# A minibinder against a melon transposon protein, swap by swap

A tryptophan, with a broad ring to lean on and an NH that can donate a hydrogen bond, marked the site on the target, Transposon Tf2-1 polyprotein isoform X1 from Cucumis melo var. makuwa. All structures and binding effects described here were computed, not measured.

Target sequence: MEIPHQVWSDISIDFIDGLPKAKGCDVILVVVDRLSKYSHFFALKHPYTAKSVADIFVKEIVRLHGFPSSIVSDRDKIFLSHFWNELFKMAGTKLRRSIAYHLQSDGQTEVVNRGLETYLRCFCSERPREWILWLPWDEYWYNTTYQKALDMSPFQVVYGRKPPTLLSYGERKTSDSSVDEQLRERDVH

Starting 65-residue minibinder: MTVEELLEILREVLRKNRGKSFEERHNDMLTLFIAFIIEHPNLSDEEMEKTFRKMMKVFKEEYKS

A model of the two together, with the target as the first chain:
Amino acid sequence: MEIPHQVWSDISIDFIDGLPKAKGCDVILVVVDRLSKYSHFFALKHPYTAKSVADIFVKEIVRLHGFPSSIVSDRDKIFLSHFWNELFKMAGTKLRRSIAYHLQSDGQTEVVNRGLETYLRCFCSERPREWILWLPWDEYWYNTTYQKALDMSPFQVVYGRKPPTLLSYGERKTSDSSVDEQLRERDVH
Amino acid sequence: MTVEELLEILREVLRKNRGKSFEERHNDMLTLFIAFIIEHPNLSDEEMEKTFRKMMKVFKEEYKS
């Protein structure tokens, strides 16, 4: 299995289901670029189909980033459908086993992903009507968070610059206090 | 770091940053949670969930005030 060399050439697709309904949606589709760890989160309605997932994939991923060379997923049934099989053939895309993808992840990325899923499930349970509104902020948070394996945020890997200062998380607004500087200087890695 | 220490740090951060938006303070909580999980990579899913729910309780208490 090859290590990714280009952004958006090798991706993973996962589903977080069992969420309370918000605006008809109870599933989150998570698409991750394996090189940069840059992620997209989309709300989905249950039941979803091979076609409804493909529609979002083309509209949100292919339109922006092109067809990938490979996709890793643990929901093989969706991607083994005739519809997806024809897309894979046309695009030259390979479906790969999620076990192989997991074994190639660094340990911190794996821990962060487990923590994020726990956060999403707990937050959805505590705020069942609000979680979908927070999804874009959760996506932004993930993409602007420092990743040890990258030595920068996924945002920096993809865009070649740091996220805008206004979204630097209020840290600049609080760095003038000695207490805030102490908390900011803590190693949270 | 213990869970109790994490919760105290969260209280301090939320109180210090009352001028921040709800969204910014929420992201501070998520950052602290993930930092804690990284420091304790062997926590079970149940332990992570219990920890985060305690953090949410603190967040709700401080947001109301």
């Amino acid at each position: 299995m090859e290590i990714p060399h280009q952004v958006w050439s090798d991706i993973s697709i996962d589903f977080i289901d069992g969420l309370p309904k918000a605006k008809g949606c109870d599933v989150i589709l998570v698409v991750v670029d394996r090189l940069s760890k840059y992620s997209h989160f989309f709300a989905l309605k249950h039941p979803y189909t091979a076609k409804s997932v493909a529609d979002i994939f083309v509209k949100e991923i292919v339109r922006l980033h092109g067809f990938p060379s490979s996709i890793v997923s643990d929901r093989d049934k969706i991607f083994l459908s005739h519809f997806w099989n024809e897309l894979f053939k046309m695009a030259g895309t390979k479906l790969r086993r999620s076990i192989a993808y997991h074994l190639q992840s660094d340990g911190q990325t794996e821990v962060v992903n487990r923590g994020l899923e726990t956060y999403l499930r707990c937050f959805c349970s505590e705020r069942p009507r609000e979680w979908i509104l927070w999804l874009p902020w959760d996506e932004y948070w993930y993409n602007t968070t420092y990743q040890k394996a990258l030595d920068m945020s996924p945002f920096q890997v993809v865009y070649g610059r740091k996220p805008p200062t206004l979204l630097s998380y209020g840290e600049r607004k609080t760095s003038d206090s000695s207490v805030d500087e102490q908390l900011r200087e803590r190693d949270v890695h | 770091m213990t869970v109790e220490e994490l919760l105290e740090i969260l209280r301090e951060v939320l109180r210090k940053n009352r001028g921040k938006s709800f969204e910014e303070r929420h992201n501070d909580m998520l950052t602290l949670f993930i930092a804690f999980i990284i420091e304790h990579p062997n926590l079970s899913d149940e332990e992570m969930e219990k920890t985060f729910r305690k953090m949410m309780k603190v967040f709700k208490e401080e947001y109301k005030s």

That tryptophan was target W141. Binder helix 2 lay across it and target Y119, while helix 3 ran past target R114, C122 and E126. Each round made swaps in the best design so far, called the parent sequence. Below, residues belong to the binder unless marked as the target's.

## Round 1: V13→A, M56→V

According to the prediction, this variant bound worse than the parent sequence. V13 in helix 1 had no lasting target contact, whereas M56 in helix 3 had rested on target C122 and E126. Valine may have been too short to replace it, but no reliable pose emerged.

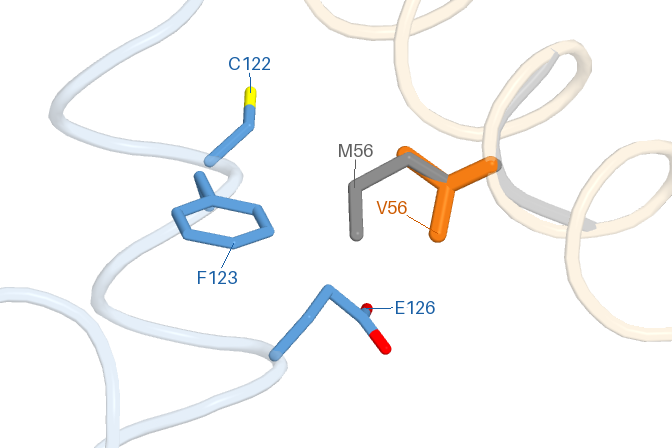
M56→V overlaid on the earlier pose, with the old side chain gray, the new one orange, and target C122, F123 and E126 blue. Only one of the repeated predictions is pictured each time, with dashes for its possible hydrogen bonds; some don't hold up in repeat predictions, and the text doesn't count them.

## Round 2: K20→N, I34→G, R53→I

These swaps undermined the predicted interaction. Loop residue K20 had no steady partner, but I34 had covered target V112, G115 and W141, and R53 had formed a salt bridge with target E126. The new pose was uncertain; losing either the hydrophobic side chain or the charge could have mattered.

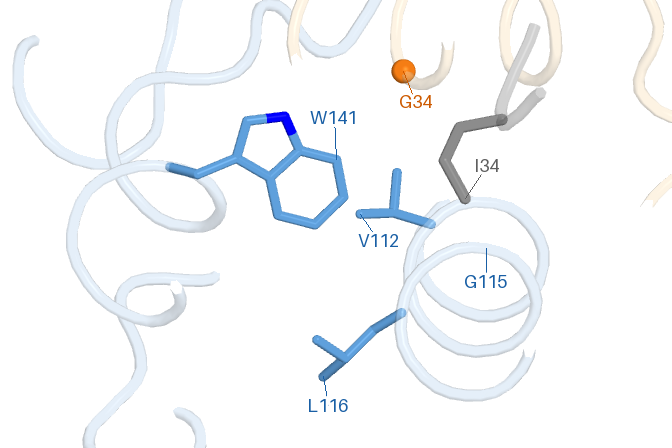
I34→G beside target V112, G115 and W141.

## Round 3: V13→Y, E24→T, H26→E

This variant was expected to be far less able to bind. Of the three, only H26 had engaged the target, hydrogen-bonding to its Y119 and nestling against its F123 and W134. A carboxylate probably suited those aromatics poorly, though the variant could not be placed reliably.

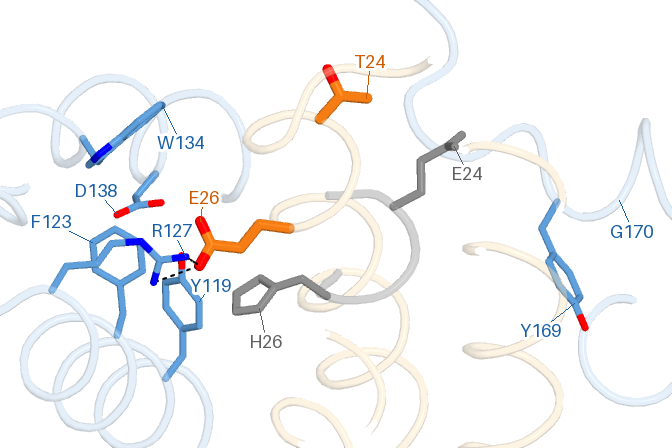
H26→E and E24→T with target Y119, F123 and W134.

## Round 4: N27→K, M56→F, K64→N

According to the prediction, these swaps made the binder far better at holding the target. In helix 2, the longer K27 kept target W141 and also reached target T144. F56 kept target E126 but left its C122, and position 64 stayed off the interface.

The pose shifted, bringing F22, E23 and H26 onto target W141 as F22 and E23 left target W134. Gathering around one ring may explain the gain, although no swap was tested alone. All three were carried forward.

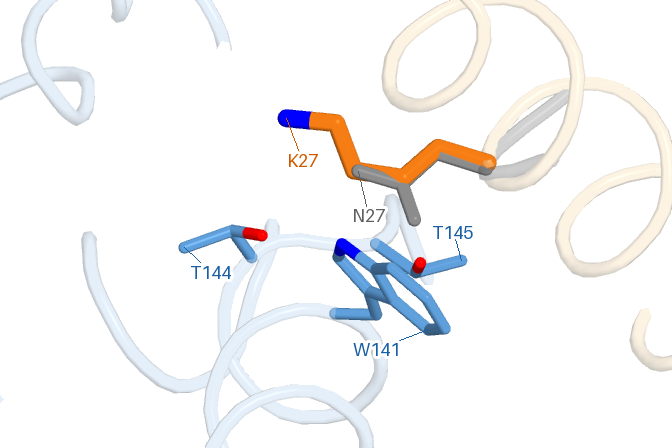
N27→K with target W141, T144 and T145, the old binder overlaid on the new pose.

## Round 5: L30→D, E49→H, R53→F

This combination seemed to hurt predicted binding badly. L30, midway along helix 2, had sat against target Y119, W141 and T145, while E49 and R53 had touched target C122. No dependable pose resulted. Burying a charge among rings was a plausible cost, as was losing R53's hydrogen bond to target S125.

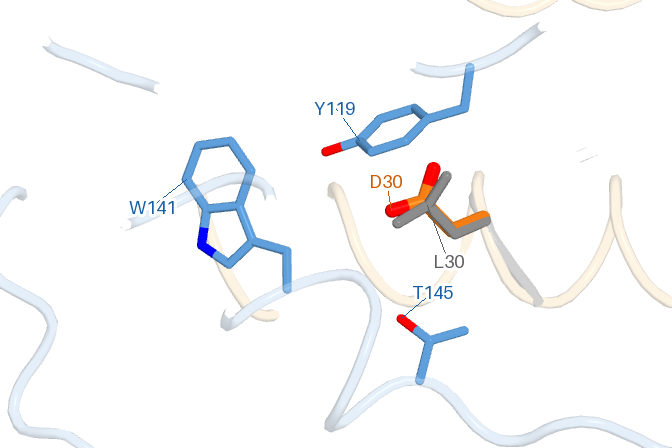
L30→D overlaid on the earlier pose, with target Y119, W141 and T145.

## Round 6: L30→A, S44→N, D45→M

With these swaps, computed binding was far down against the parent sequence. In a shifted pose, A30 still met target Y119 and W141 but no longer its T145. M45 gave up the salt bridge to target R114, and loop position 44 lost its faint touch there. Both packing and charge pairing may have suffered.

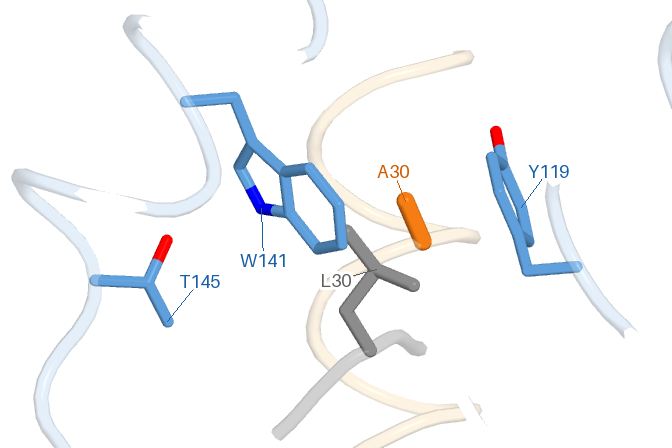
L30→A beside target Y119, W141 and T145.

## Round 7: I38→L, F52→M

This variant was predicted to bind better than the parent sequence. Near the end of helix 2, I38 had met only target V112, whereas L38, branching farther from the backbone, added target Q108 and V111. Flexible M52 retained target Y119 and C122, and F56 now reached both, perhaps because it had more room. H26 gained target F123. Both swaps were kept.

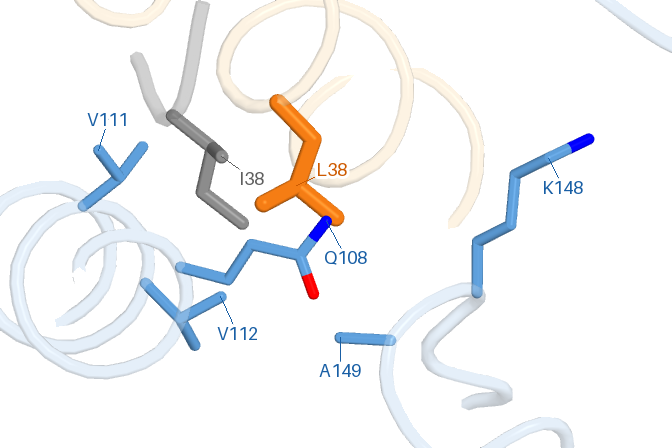
I38→L beside target Q108, V111 and V112.

## Round 8: V13→L, F22→I, I37→M

The modelled interaction was weakened by these swaps. Position 22 lost its aromatic contact with target W141 and merely grazed target R127. M37 kept target V111, but neighbouring L38 lost target V112, and L13 stayed off the interface. Poorer packing at either end of helix 2 could have been responsible.

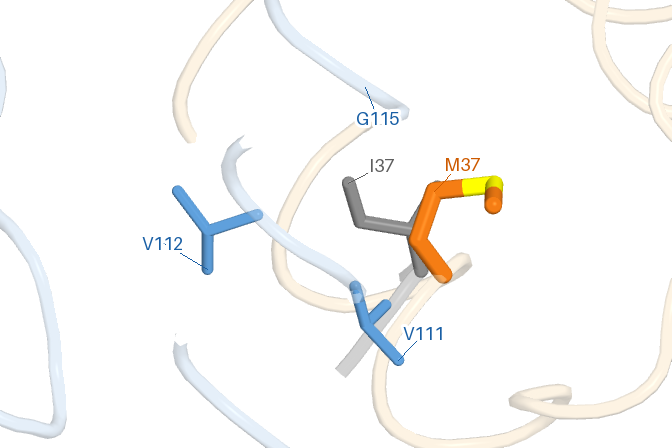
I37→M beside target V111, V112 and G115.

## Round 9: F22→M, A35→E, M52→N

These swaps were expected to leave the binder much less able to bind. F22 had leaned on target W141 and M52 on target Y119 and C122, while A35 had no regular partner. Short, polar asparagine probably fitted the hydrophobic patch badly, but there was no trustworthy pose to check.

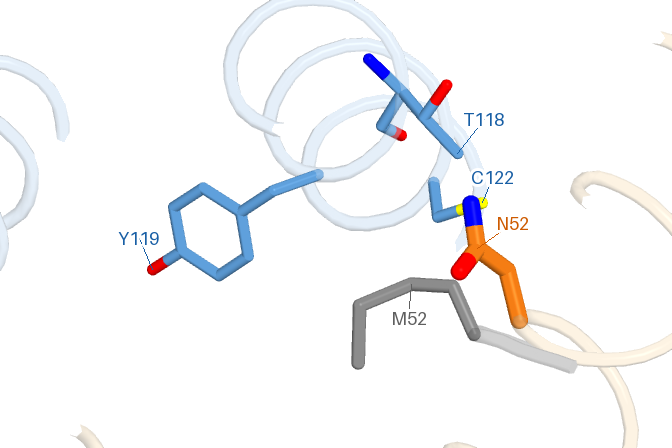
M52→N overlaid on the earlier pose, with target T118, Y119 and C122.

## Round 10: K16→D, F22→V, K27→P

According to the prediction, this binder was about as good at holding the target as the parent sequence, which was retained. V22 lost target W141; P27 kept that ring but lost lysine's hydrogen bond to target T144. Position 16 stayed clear. The pose moved and L30 gained target Y142, but the contacts hardly explained why a proline in a helix was tolerated.

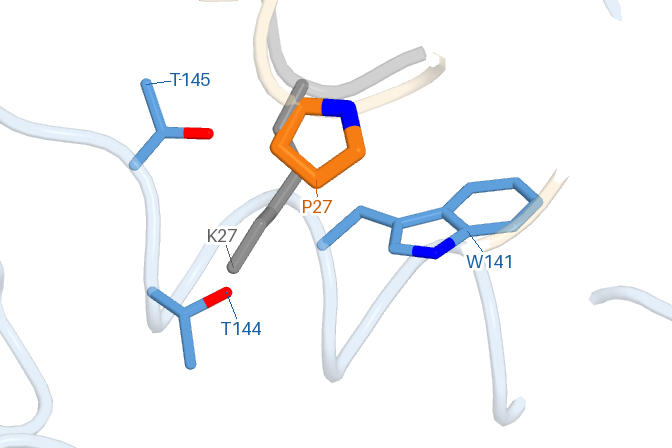
K27→P beside target W141, T144 and T145.

## Round 11: L30→G, T31→S

This pair seemed to hurt modelled binding greatly. G30 only brushed target Y119 and W141, and K27 lost its hydrogen bond to target T144 as the pose moved. S31 traded packing on target Y146 for a hydrogen bond to target W141. Glycine likely left a gap and may have loosened the helix.

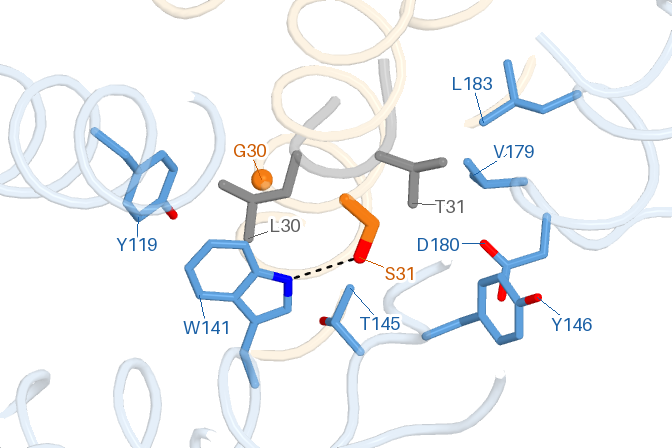
L30→G and T31→S with target Y119, W141, T145 and Y146.

## Round 12: E23→K, L30→E, P41→Q

Predicted binding fell far below that of the parent sequence. E23 had lain against target W141, and loop residue P41 had skimmed target V111 and R114. With no credible pose, the cause remained open, though a charge in leucine's aromatic niche was again a suspect.

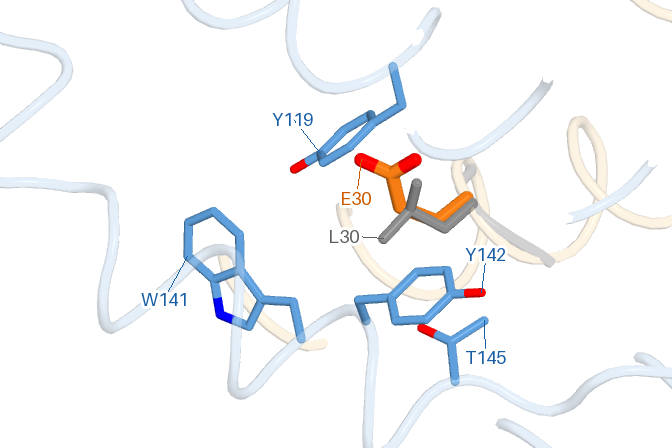
L30→E overlaid on the earlier pose, with target Y119, W141, Y142 and T145.

## Round 13: E24→R, L30→D

According to the prediction, this variant bound far worse than the parent sequence. In a shifted pose, D30 hydrogen-bonded to target Y119 but sat near the like charge of target D138. R24 gave up glutamate's salt bridge to target R172. The new hydrogen bond apparently could not repay these electrostatic costs.

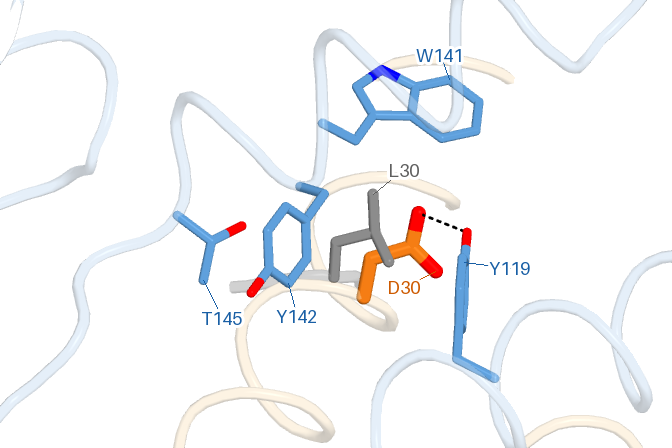
L30→D among target Y119, W141, Y142 and T145.

## Round 14: K27→A, E49→S, F56→M

These swaps undermined the computed interaction. A27 lost the hydrogen bond to target T144 and scarcely reached target W141. M56 kept target Y119, C122 and F123 but lost its E126, while position 49 remained marginal. The pose shifted and R53 left target C122, so several small losses may have added up.

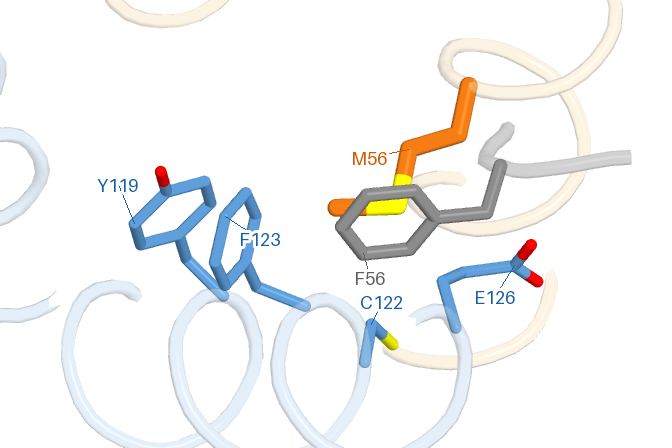
F56→M beside target Y119, C122, F123 and E126.

## Round 15: L30→F, I34→P, D45→E

This variant was expected to be far less able to bind. F30 spread across target Y119, D138, W141 and Y142, but position 34 lost target Q147, and E45, despite keeping its charge, lost the salt bridge to target R114. Proline may also have distorted helix 2, so phenylalanine's own effect could not be judged.

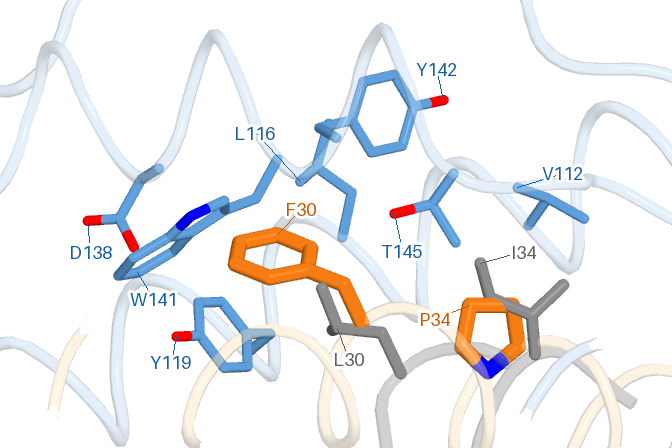
L30→F and I34→P with target V112, Y119, D138, W141 and Y142.

## Round 16: L38→I, F56→L, K60→Q

The prediction made this binder neither clearly better nor worse at holding the target, and the parent sequence stayed. As the pose shifted, I38 lost target V111, L56 kept only target C122, and Q60 dropped the salt bridge to target E126. The thinner contacts did not explain the level result.

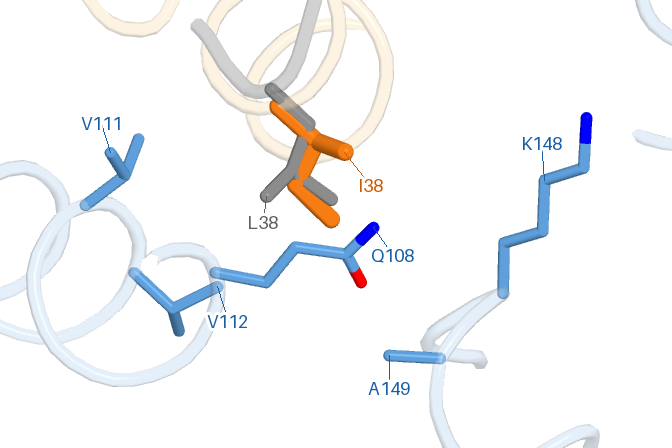
L38→I beside target Q108, V111 and V112.

## Round 17: D28→L, F33→W, L43→A

These swaps seemed to help predicted binding. In helix 2, W33 kept phenylalanine's packing on target G115 and T118 and added a hydrogen bond to that glycine's backbone. Glycine leaves its backbone accessible, which plausibly suited a large ring bearing an NH.

A43 preserved a backbone hydrogen bond to target R114, P41 gained one, and I37 reached target G115. Position 28 lost a faint touch on target V179. All three swaps were kept, with the credit undivided.

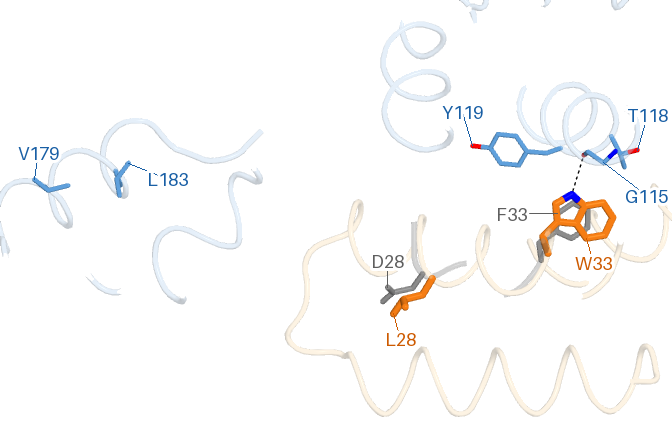
F33→W and D28→L with target G115, T118, Y119 and V179.

## Round 18: E23→Y, L30→V, E49→K

With these swaps, modelled binding was down against the parent sequence. Y23 spanned target W134, W137 and W141, but the shorter V30 lost target W141, as did F22. K49 made only glancing contacts. Extra packing at the edge apparently did not replace what was lost at the centre.

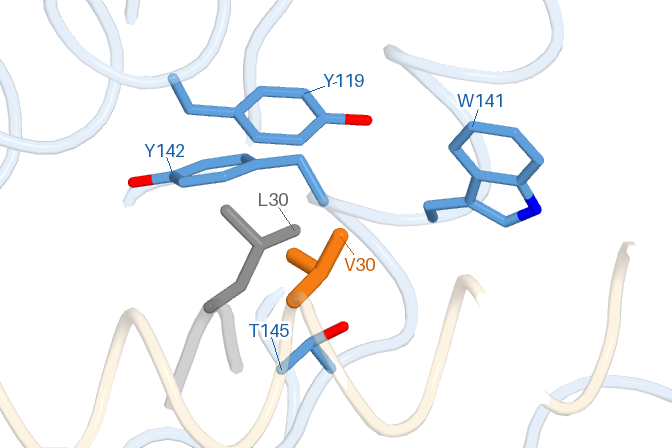
L30→V beside target Y119, W141, Y142 and T145.

## The final design

The best design came from round 17 and was predicted to bind far better than the start, with a confidently modelled interface. It carried N27→K, D28→L, F33→W, I38→L, L43→A, F52→M, M56→F and K64→N.

Final sequence: MTVEELLEILREVLRKNRGKSFEERHKLMLTLWIAFILEHPNASDEEMEKTMRKMFKVFKEEYNS

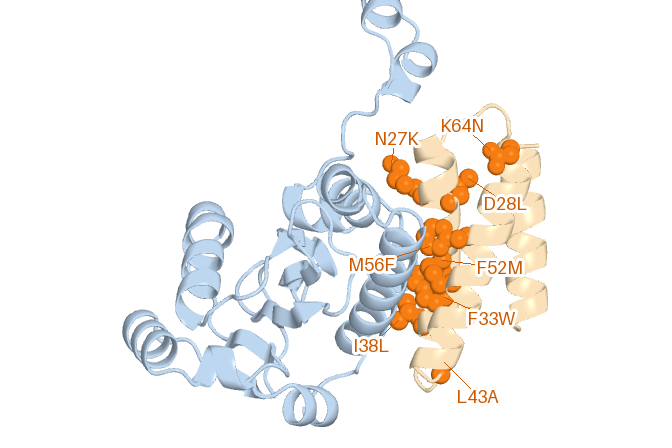
The final complex, with the target pale blue, the binder pale orange and side chains that differ from the start as orange spheres.

## What this target wants

The predictions favored a hydrophobic face on helix 2, centred on leucine at 30 against target Y119, W141 and T145. Every variant replacing that leucine fared worse, although each carried other swaps too. Around it, the favored design placed H26 and K27 against target W141, a hydrogen-bonding tryptophan at 33 over target G115, and aliphatic side chains at 34, 37 and 38.

On helix 3, the predictions favored hydrophobic M52 and F56 against target Y119 and C122, with aspartate at 45 and the preceding loop's backbone holding target R114. Positions 22, 27, 56 and 60 tolerated some change in particular combinations. The results argued against acidic residues at 26 or 30, a smaller side chain at 30, glycine or proline at 34, a short polar residue at 52, and giving up the salt bridge at 45.